Side-chain edits in an antibody Fv against a Streptomyces DUF5133 protein

A surface that mixes greasy side chains with acidic and basic ones poses two problems at once: a binder has to cover the nonpolar groups, and it has to compensate any charged group that it takes out of water. This site on a DUF5133 domain-containing protein from Streptomyces presented such a mixture, spread over helices and loops.

Target sequence: MLVPDPKVVRQLLTRYATLRIAHAEQETPQTARGLTEVSDALCTLMGESRILDAITAADEVLLAASRTARARTGRVPDTGEEHSLSLAV

Starting Fv: VH: QVQLVQSEAEVKKPGSSVKVSCKASGGSSSDYGISWVRQAPGQGLEWMGGISMSSGTTNYAQKFQGRVTITADKSTSTAYMELSSLRSEDTAVYYCARGFNLYGGEPWRGMLYWGQGTLVTVSS VL: DIQMTQSPSSLSASVGDRVTITCRASQSITILLNWYQQKPGKAPKLLIYAASILFSGVPSRFSGSGSGTDFTLTISSLQPEDFATYYCQQYRGLPLTFGQGTKVEIK

Co-folded model of the target and the binder:
């Protein structure tokens, strides 16, 4: 995907963060599998081979989209102050 | 279940050093970090530094560089924070915290579980 | 250093009130922000990580939002056990920094 949908990027990043915490609390086959799956999905979506690079790219997409949304509308999103791309999980 | 148990409160004289221990237990993760945060009476929270328990790699807040030393003993799952050249303004509760990093880098950045705190009183 | 500024410094509220606390970063921290609750004489306790994700065991009346520089913690219906001091913390840049805290008191 050449232009990732910021909603999808935010959903995957949120799922990644949730699984990182769950796995850090207790390593299980389920959390390990989930983390692998979301990491692969993030890497595929962002066009990166390493998860840390994918997360960095995802972060940049969300930041850029937030700046563009602010410049265009000036509206405060329901889920946050300035970040039209902030989503609750 | 993750627990962090810290050493007992101490009373110290100016110019001396203090070494606070933090023993981690529970949890199944093999890679975690410990941050040290202090809180002076009636004040907010101040990060002092952190350590990766797996690699022993440390990072210190510049304010404490040269006075603070953070170490780890992997065999006992215990981290230590030593603060030297104590002064009265170092009177505070010192917390350890077990962390994670969302990005998978330094594992002490975000703090999941906190120890009970160790009061260090510096007085003549 | 990335400075974290909380607002307000303190507030008085009644049980059942909706409470909103804000935290502003001096530069973008993306979503790398945690919220902590601290009761007198106790260690801080994690409520929200990654700006908006509820930590295990935290009641659903707590929610977080924001990314970049502006962040909000909301308690939808204040309970007696929620009277405490709340801190935000960024973990994007070093040194790690906290907001100055917001004390929530009984009216």
């Amino acid at each position: 995907m050449l232009v990732p949908d910021p909603k999808v990027v935010r959903q995957l990043l949120t799922r990644y963060a949730t699984l990182r915490i769950a796995h850090a609390e207790q390593e299980t086959p389920q959390t390990a599998r989930g983390l692998t799956e979301v990491s692969d999905a993030l890497c595929t979506l962002m066009g990166e081979s390493r998860i840390l690079d994918a997360i960095t790219a995802a972060d940049e997409v969300l930041l850029a989209a937030s700046r563009t949304a602010r410049a265009r509308t000036g509206r405060v999103p329901d889920t946050g102050e300035e970040h039209s791309l902030s989503l609750a999980v | 279940q993750v627990q962090l148990v810290q050493s007992e409160a101490e009373v110290k004289k100016p110019g001396s050093s203090v070494k606070v221990s933090c023993k981690a237990s529970g949890g199944s993760s093999s890679d975690y970090g410990i941050s040290w945060v202090r809180q002076a009476p009636g004040q907010g929270l101040e990060w002092m530094g952190g350590i990766s328990m797996s690699s022993g790699t440390t990072n210190y807040a510049q304010k404490f560089q040269g006075r603070v030393t953070i170490t780890a003993d992997k065999s006992t799952s215990t981290a230590y924070m030593e603060l030297s050249s104590l002064r009265s303004e170092d009177t505070a509760v010192y917390y350890c915290a077990r962390g994670f990093n969302l990005y998978g880098g330094e594992p002490w950045r975000g703090m999941l579980y906190w120890g009970q705190g160790t009061l260090v009183t510096v007085s003549s | 250093d990335i400075q974290m500024t909380q607002s307000p410094s303190s507030l008085s509220a009644s049980v059942g009130d909706r409470v909103t606390i804000t935290c502003r970063a001096s530069q973008s921290i993306t979503i790398l922000l945690n919220w902590y609750q601290q009761k007198p004489g106790k260690a801080p306790k994690l409520l929200i990580y990654a700006a908006s994700i509820l930590f295990s065991g935290v009641p659903s009346r707590f929610s977080g939002s924001g990314s970049g520089t502006d962040f909000t913690l909301t308690i939808s219906s204040l309970q007696p056990e929620d009277f405490a001091t709340y801190y935000c913390q960024q973990y994007r840049g070093l040194p790690l920094t906290f907001g100055q805290g917001t004390k929530v008191e009984i009216k």

Every structure and effect described here came from a computed prediction of the interface, and none was measured. Residues were numbered sequentially along each chain, without an antibody numbering scheme. Binder residues are labelled heavy or light, and all others belong to the target. In each round a script edited the parent, the best design up to that point. The first parent, the starting Fv, could not be placed reliably on the target.

Round 1. Heavy S29F with light Y49V/I53L/R92N ranked lower than the parent. The edits added a ring to CDR-H1, took one from the light framework, rearranged a branched side chain in CDR-L2 and removed a positive charge from CDR-L3. Neither design had a dependable pose, so contacts could not explain the result.

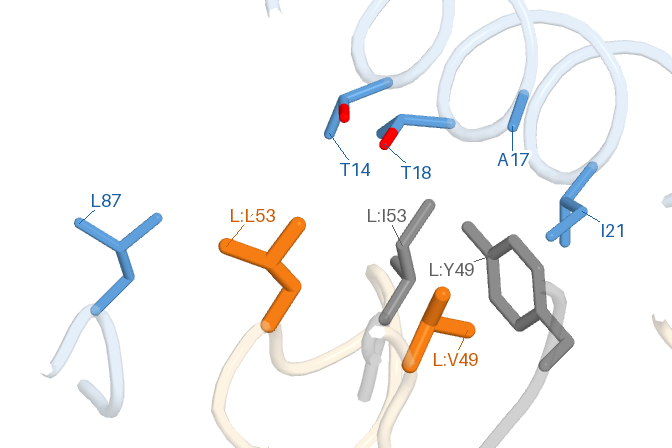
Light Y49V/I53L near target Thr14, Ala17, Thr18 and Ile21, with old side chains in gray, new ones in orange and target residues in blue. In every panel, a dashed line is a polar contact in that particular model; the discussion ignores those that don't recur across predictions.

Round 2. Heavy G27A/N101S with light I53K/R92H was predicted to be harmful. CDR-L2 gained a positive charge and CDR-L3 largely lost one, while the heavy edits added a methyl group and shortened a polar side chain. The Fv's placement stayed uncertain, and the set was dropped.

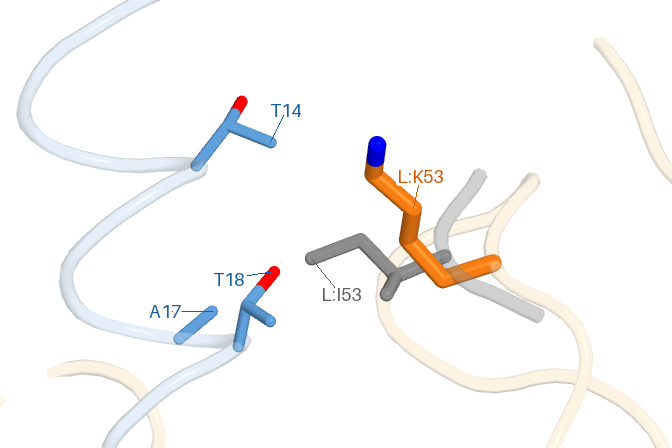
Light I53K beside target Thr14, Ala17 and Thr18.

Round 3. The variant carrying heavy Y113F and light F55I/S56G ranked lower. It lacked two hydroxyl groups and had an aliphatic side chain in place of a CDR-L2 ring. With no settled binding geometry, none of these changes could be tied to a target residue.

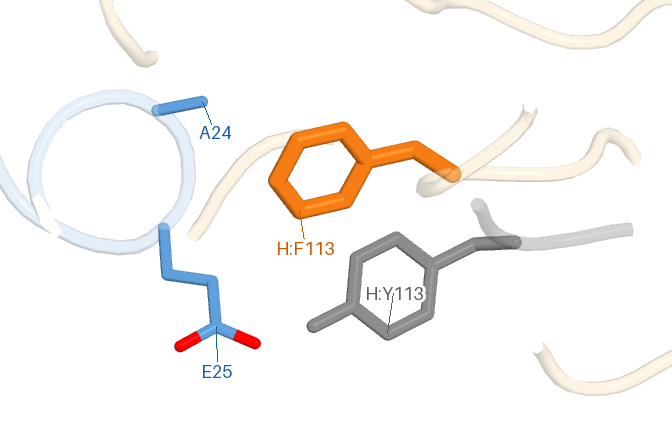
Heavy Y113F with target Ala24 and Glu25.

Round 4. Heavy D31N/W108R was predicted to be harmful. Both edits made the heavy chain more positive, one by neutralizing an acid and the other by exchanging an indole for a guanidinium group. No trustworthy pose emerged to show whether the charge or the lost ring mattered.

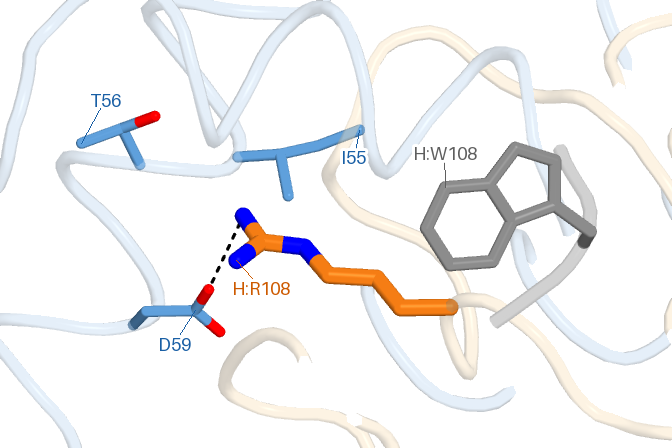
Heavy W108R near target Ile55, Thr56 and Asp59, with the old binder laid onto the new pose.

Round 5. Combining heavy S52I with light F55Y/R92Y gave a design that ranked lower. CDR-H2 became more hydrophobic, the CDR-L2 ring gained a hydroxyl, and CDR-L3 traded a charge for a ring. The complex remained too uncertain to interpret.

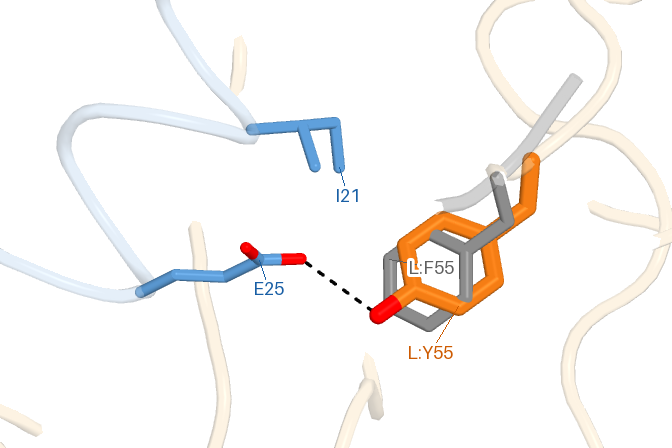
Light F55Y alongside target Ile21 and Glu25.

Round 6. Heavy S28A/L102G with light Y49Q ranked lower, leaving the starting Fv as the parent. The set removed a hydroxyl, a leucine side chain and an aromatic ring, so it offered less nonpolar surface to bury. Without a credible pose, that was only a possible reason.

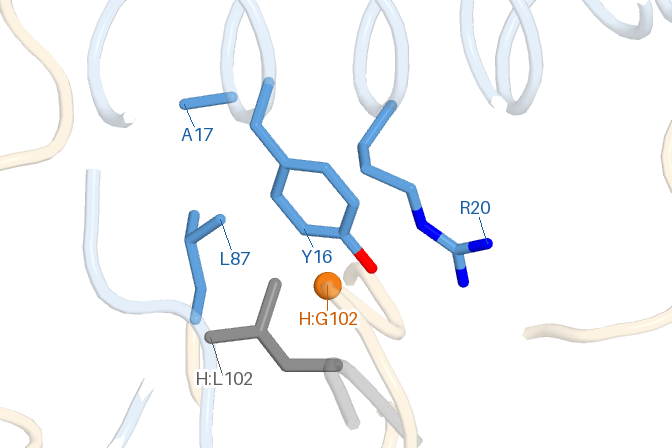
Heavy L102G among target Tyr16, Ala17, Arg20 and Leu87.

Round 7. Heavy G99A/F100V/E106A with light F55Y ranked far higher, and all four edits were carried forward. The Fv now had a defined pose. Heavy Val100 in CDR-H3 rested against target Arg20 and Ala24, while light Tyr55 in CDR-L2 lay over Ile21 and Glu25 and hydrogen-bonded to the latter. Tyrosine suited this pair, offering a ring to the hydrocarbon and a hydroxyl to the carboxylate. Heavy Ala99 and heavy Ala106 made no persistent target contact, so any contribution was presumably through loop shape or charge. Light F55Y had also been in the lower-ranked set of round 5, and no single edit could take the credit.

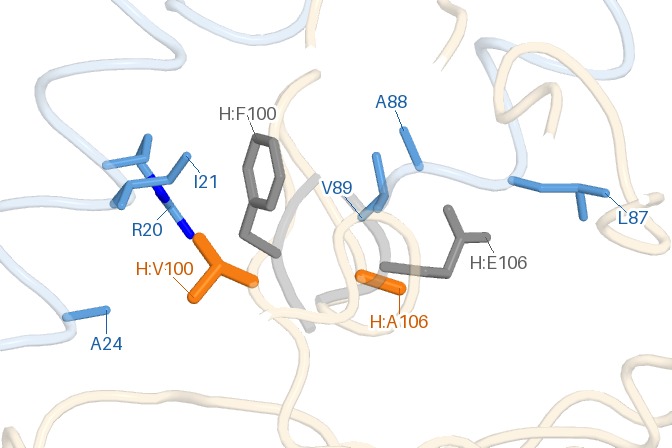
Heavy F100V/E106A with target Arg20, Ile21, Ala24 and Leu87 to Val89, the old binder superimposed on the new pose.

Round 8. Heavy S30V/L112Q with light I31L/L94T was predicted to be very harmful. In the parent, heavy Ser30 had hydrogen-bonded to target Glu27 through both backbone and side chain, heavy Leu112 had covered Ile21, and light Ile31 had fitted against Arg10 and Leu62. Light Leu94 had no regular partner. The variant lost the defined pose, plausibly because it removed a bonding hydroxyl, put a polar amide by Ile21 and reshaped a packed side chain all at once.

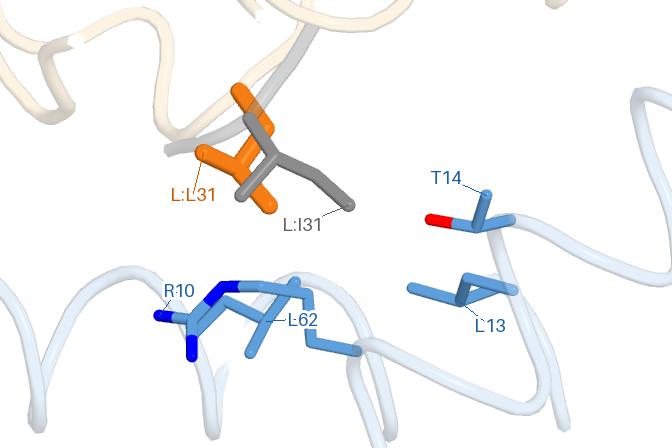
Light I31L with target Arg10, Leu13, Thr14 and Leu62.

Round 9. With heavy G27H/L102T and light T30I/Y55R, the design ranked far lower. It could no longer be placed with confidence, so only the parent's contacts offered clues. Heavy Leu102 had covered target Ala17 and Ile21, a nonpolar patch that threonine would probably fill less well. Isoleucine could not reproduce a hydroxyl bond from light Thr30 to Asp59, and arginine took away the ring of light Tyr55 over Ile21, although its charge might have suited Glu25. Heavy Gly27 had only grazed Ala24 and Glu25.

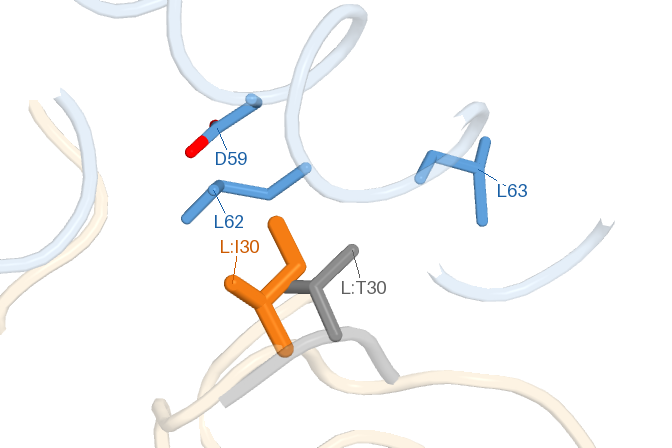
Light T30I next to target Asp59, Leu62 and Leu63.

Round 10. Heavy S29I/G104R/G105D with light I29L ranked far lower. The original residues had contributed little direct contact: heavy Ser29 brushed target Glu27, heavy Gly104 skimmed Leu52 and Ile55, heavy Gly105 just reached Leu52, and light Ile29 had no lasting contact. Even so, the pose became unreliable. Charged side chains may have been unwelcome beside that hydrophobic patch, or CDR-H3 may have needed backbone angles that favor glycine.

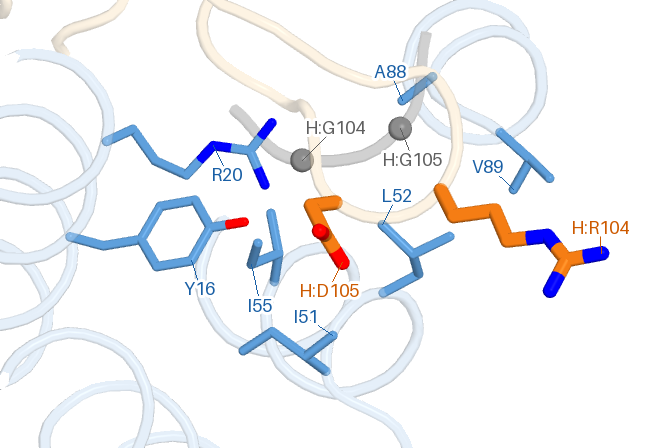
Heavy G104R/G105D near target Tyr16, Arg20, Leu52 and Ile55, with the variant laid onto the parent's pose.

Round 11. Heavy G110V with light L32M was predicted to be helpful, and the variant became the parent. Heavy Val110 reached the edge of target Ile21, where glycine had made no stable contact. Light Met32 settled against Leu85, whereas leucine had only brushed Asp59. The pose also shifted, bringing heavy Tyr103 against Tyr16 and heavy Ala106 against Val89. Heavy Ser28 left Ala24 and moved its hydrogen bond from the side chain of Glu27 to its backbone. Broader nonpolar contact was a likely reason for the gain, though the two edits were not separated.

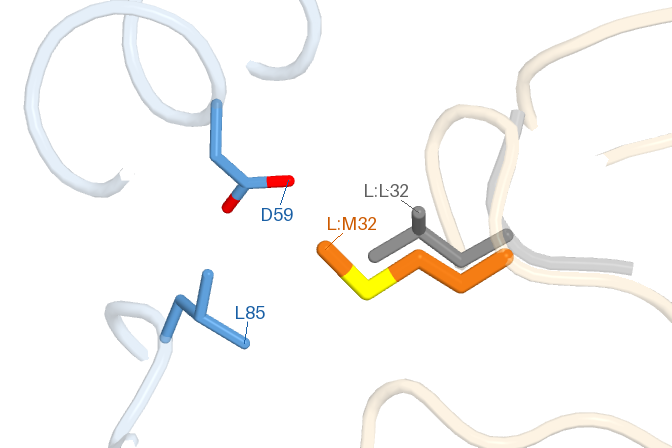
Light L32M with target Asp59 and Leu85.

Round 12. Light S28L/M32L/I53A ranked higher and was kept, returning light position 32 to leucine. Light Ser28 had made a backbone hydrogen bond to target Glu82; its replacement lay against Leu63, Ser66 and Pro77, where a larger nonpolar side chain could be partly buried. Light Leu32 had only marginal contact with Asp59 and Leu85, and light Ala53 skimmed Thr14 and Thr18 where isoleucine had pressed against Thr14. Light Ser26 and light Gln27 gave up contacts with the loop residues Asp78, Thr79 and Glu82. Meanwhile heavy Tyr103 bonded to the Leu13 backbone, light Tyr49 bonded to Thr18, and heavy Tyr113 met Glu25. The design appeared to profit from trading loop contacts for closer engagement of the helices.

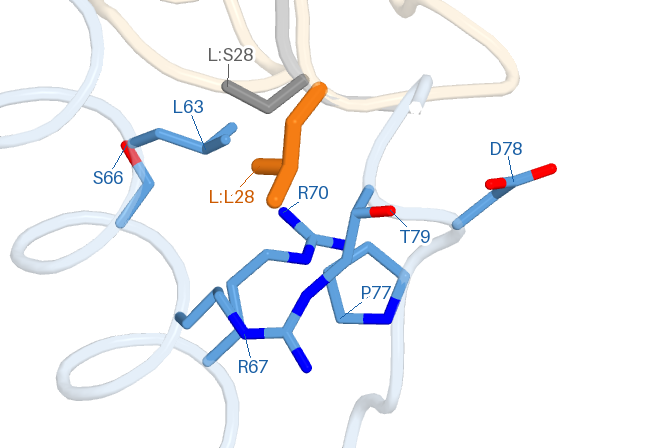
Light S28L among target Leu63, Ser66, Arg67, Arg70 and Pro77.

Round 13. Heavy N101D/R109G with light T30G/R92Y was predicted to be strongly harmful. Target Asp59 lost both its hydrogen bond from light Thr30 and its salt bridge with light Arg92. Light Tyr92 found Leu63 and Ser84 instead, but light Gly30 retained only a trace of threonine's packing, and light Leu28 came away from Leu63 and Ser66. Heavy Asp101 preserved the backbone bond to Arg20, and heavy position 109 had no consistent contact in either form. The evidence therefore pointed toward the light edits, without isolating them.

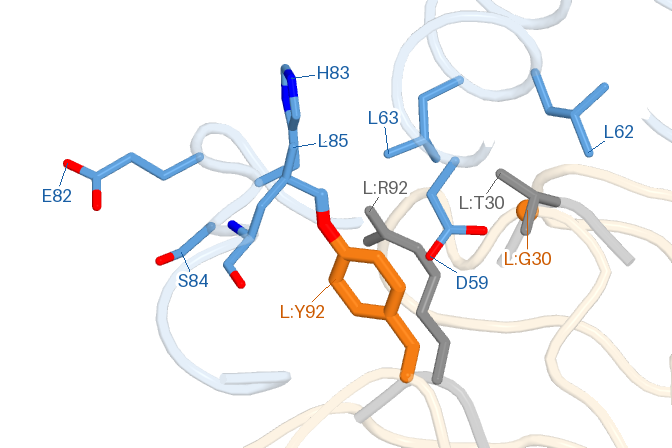
Light T30G/R92Y with target Asp59, Leu62, Leu63 and Ser84.

Round 14. Light Y55F/Y91N/R92Y ranked lower than the parent. Light Phe55 still covered target Ile21 and Glu25 but could not hydrogen-bond to the acid, although light Ser56 now did. Light Tyr92 leaned on His83 in place of the salt bridge to Asp59, and light position 91 had no steady partner before or after. Heavy Val100 gained Ile21, while heavy Tyr103 lost its Leu13 bond and Ala17 contact, and heavy Tyr113 its packing with Glu25. As in round 13, an aromatic contact seemed a poor substitute for the charge pair.

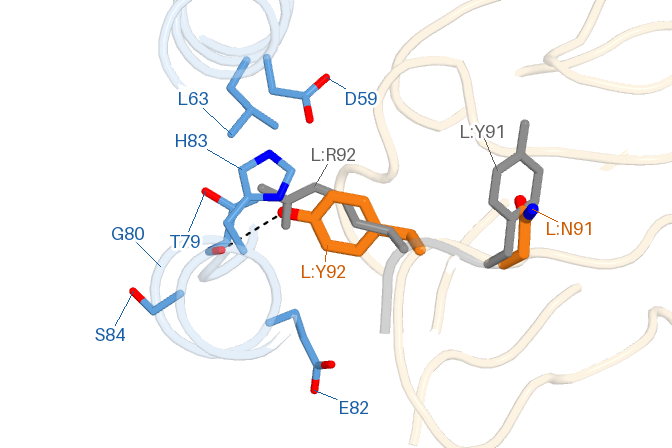
Light Y91N/R92Y near target Asp59, Leu63, Glu82 and His83.

Round 15. Light L28S/Y55F, which restored two starting residues, was predicted to be harmful. Light Ser28 hydrogen-bonded to target Ser66 but gave up leucine's packing across Leu63, Ser66 and Pro77. Light Phe55 again kept the ring contacts without the Glu25 bond, and light Thr69 lost its bond to Arg70. New contacts with Val89 from heavy Arg109 and light Leu94 did not make up the difference. At least one of the two replaced side chains evidently mattered.

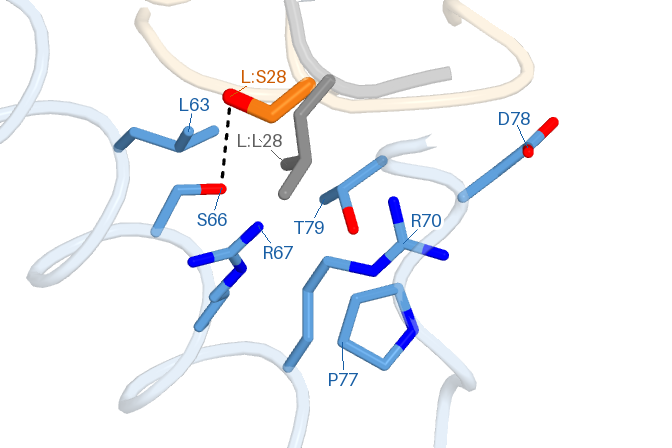
Light L28S beside target Leu63, Ser66, Arg70 and Pro77.

Round 16. The light L28T/T30K/A50Q variant ranked far lower. Light Thr28 scarcely reached target Leu63. Light Lys30 lay against Asp59 without forming a salt bridge, and threonine's hydrogen bond and contacts with Leu62 and Leu63 were gone. Light Gln50, replacing an alanine at the fringe of Arg10 and Thr14, bonded to the Leu13 backbone and touched Ala17. The pose shifted, and heavy Tyr103 lost its own bond to that backbone along with its packing on Leu13 and Tyr16. Glutamine may thus have competed with CDR-H3 while CDR-L1 loosened.

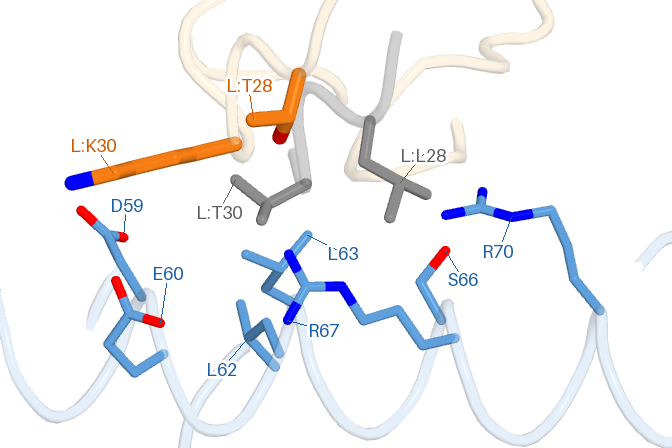
Light L28T/T30K with target Asp59, Leu62, Leu63 and Ser66.

Round 17. Heavy Y103F/Y113L was predicted to be harmless, ranking about level with the parent, which was retained. Heavy Phe103 lost the bond to the target's Leu13 backbone but stayed against Leu13, Tyr16, Ala17 and Ile55 and added Leu85. Heavy Leu113 gave up both the hydrogen bond and the packing with Glu25. This suggested that the ring mattered more than the hydroxyl at heavy position 103, and that heavy Tyr113 was dispensable.

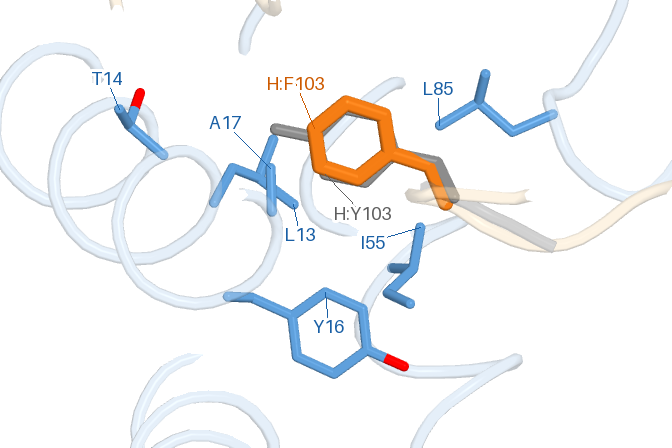
Heavy Y103F among target Leu13, Tyr16, Ala17, Ile55 and Leu85.

Round 18. Heavy S52P/Y113S ranked about the same as the parent and was not adopted. Neither serine nor proline at heavy position 52 engaged the target consistently, and heavy Ser113 lost the contacts with Glu25. Heavy Arg109 gained a bond and packing with Ser86, while heavy Tyr103 slipped off Ala17. Losing heavy Tyr113 was again tolerated, perhaps because light Tyr55 still served Glu25.

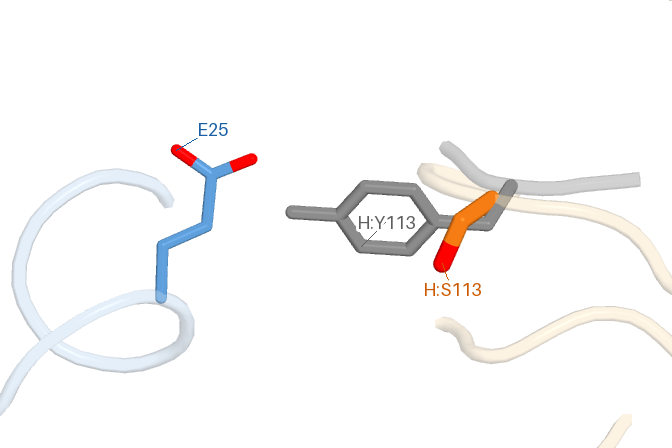
Heavy Y113S with target Glu25.

The best design was the one from round 12, which ranked far higher than the start and had a confidently predicted interface. It carried heavy G99A/F100V/E106A/G110V and light S28L/I53A/F55Y.

Final Fv: VH: QVQLVQSEAEVKKPGSSVKVSCKASGGSSSDYGISWVRQAPGQGLEWMGGISMSSGTTNYAQKFQGRVTITADKSTSTAYMELSSLRSEDTAVYYCARAVNLYGGAPWRVMLYWGQGTLVTVSS VL: DIQMTQSPSSLSASVGDRVTITCRASQLITILLNWYQQKPGKAPKLLIYAASALYSGVPSRFSGSGSGTDFTLTISSLQPEDFATYYCQQYRGLPLTFGQGTKVEIK

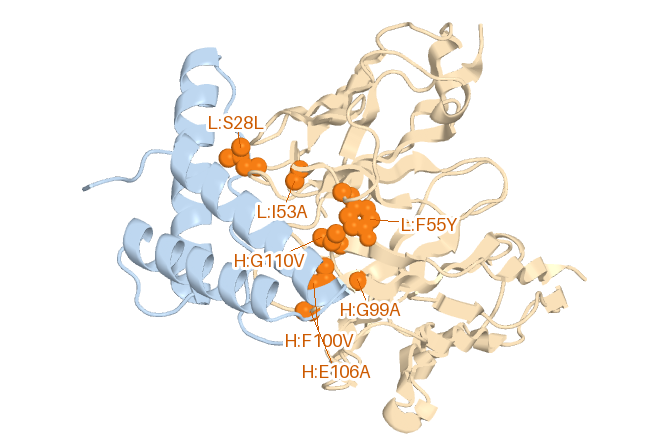
The whole final complex, with the target in pale blue, the binder in pale orange and side chains that differ from the start as orange spheres.

The predictions favored a binder that covered two helical stretches of the target, although grouped edits left most individual roles as inferences. From Leu13 to Glu25 they favored nonpolar and aromatic side chains: heavy Leu102 and heavy Leu112 at Ile21, tyrosine or phenylalanine at heavy position 103 among Leu13, Tyr16, Ala17 and Ile55, and light Tyr49 and light Tyr55 combining ring contact with hydrogen bonds to Thr18 and Glu25, respectively. The backbone of heavy Asn101 held Arg20, in a CDR-H3 that had alanine at heavy positions 99 and 106 and valine at heavy positions 100 and 110.

From Asp59 to Arg70 they favored a positive charge at light position 92 and a compact hydroxyl-bearing side chain at light position 30, both directed at Asp59, with light Leu28 and light Ile31 covering Leu63 and Leu62. The light framework added polar contacts to Arg10, Arg70 and Arg75, although light Arg24 remained close to the like charge of Arg75.

Heavy positions 52 and 113 tolerated the substitutions tried on the final design. The predictions disfavored sets that stripped Asp59 of its partners, put polar side chains in place of the leucines at Ile21, shortened light Leu28, removed the hydroxyl of light Tyr55, enlarged light Ala50, or replaced heavy Gly104 and heavy Gly105 with charged residues. Overall they favored keeping the helices' nonpolar patches covered and the neighboring acids paired, and an added hydrogen bond did not rescue designs that gave those up.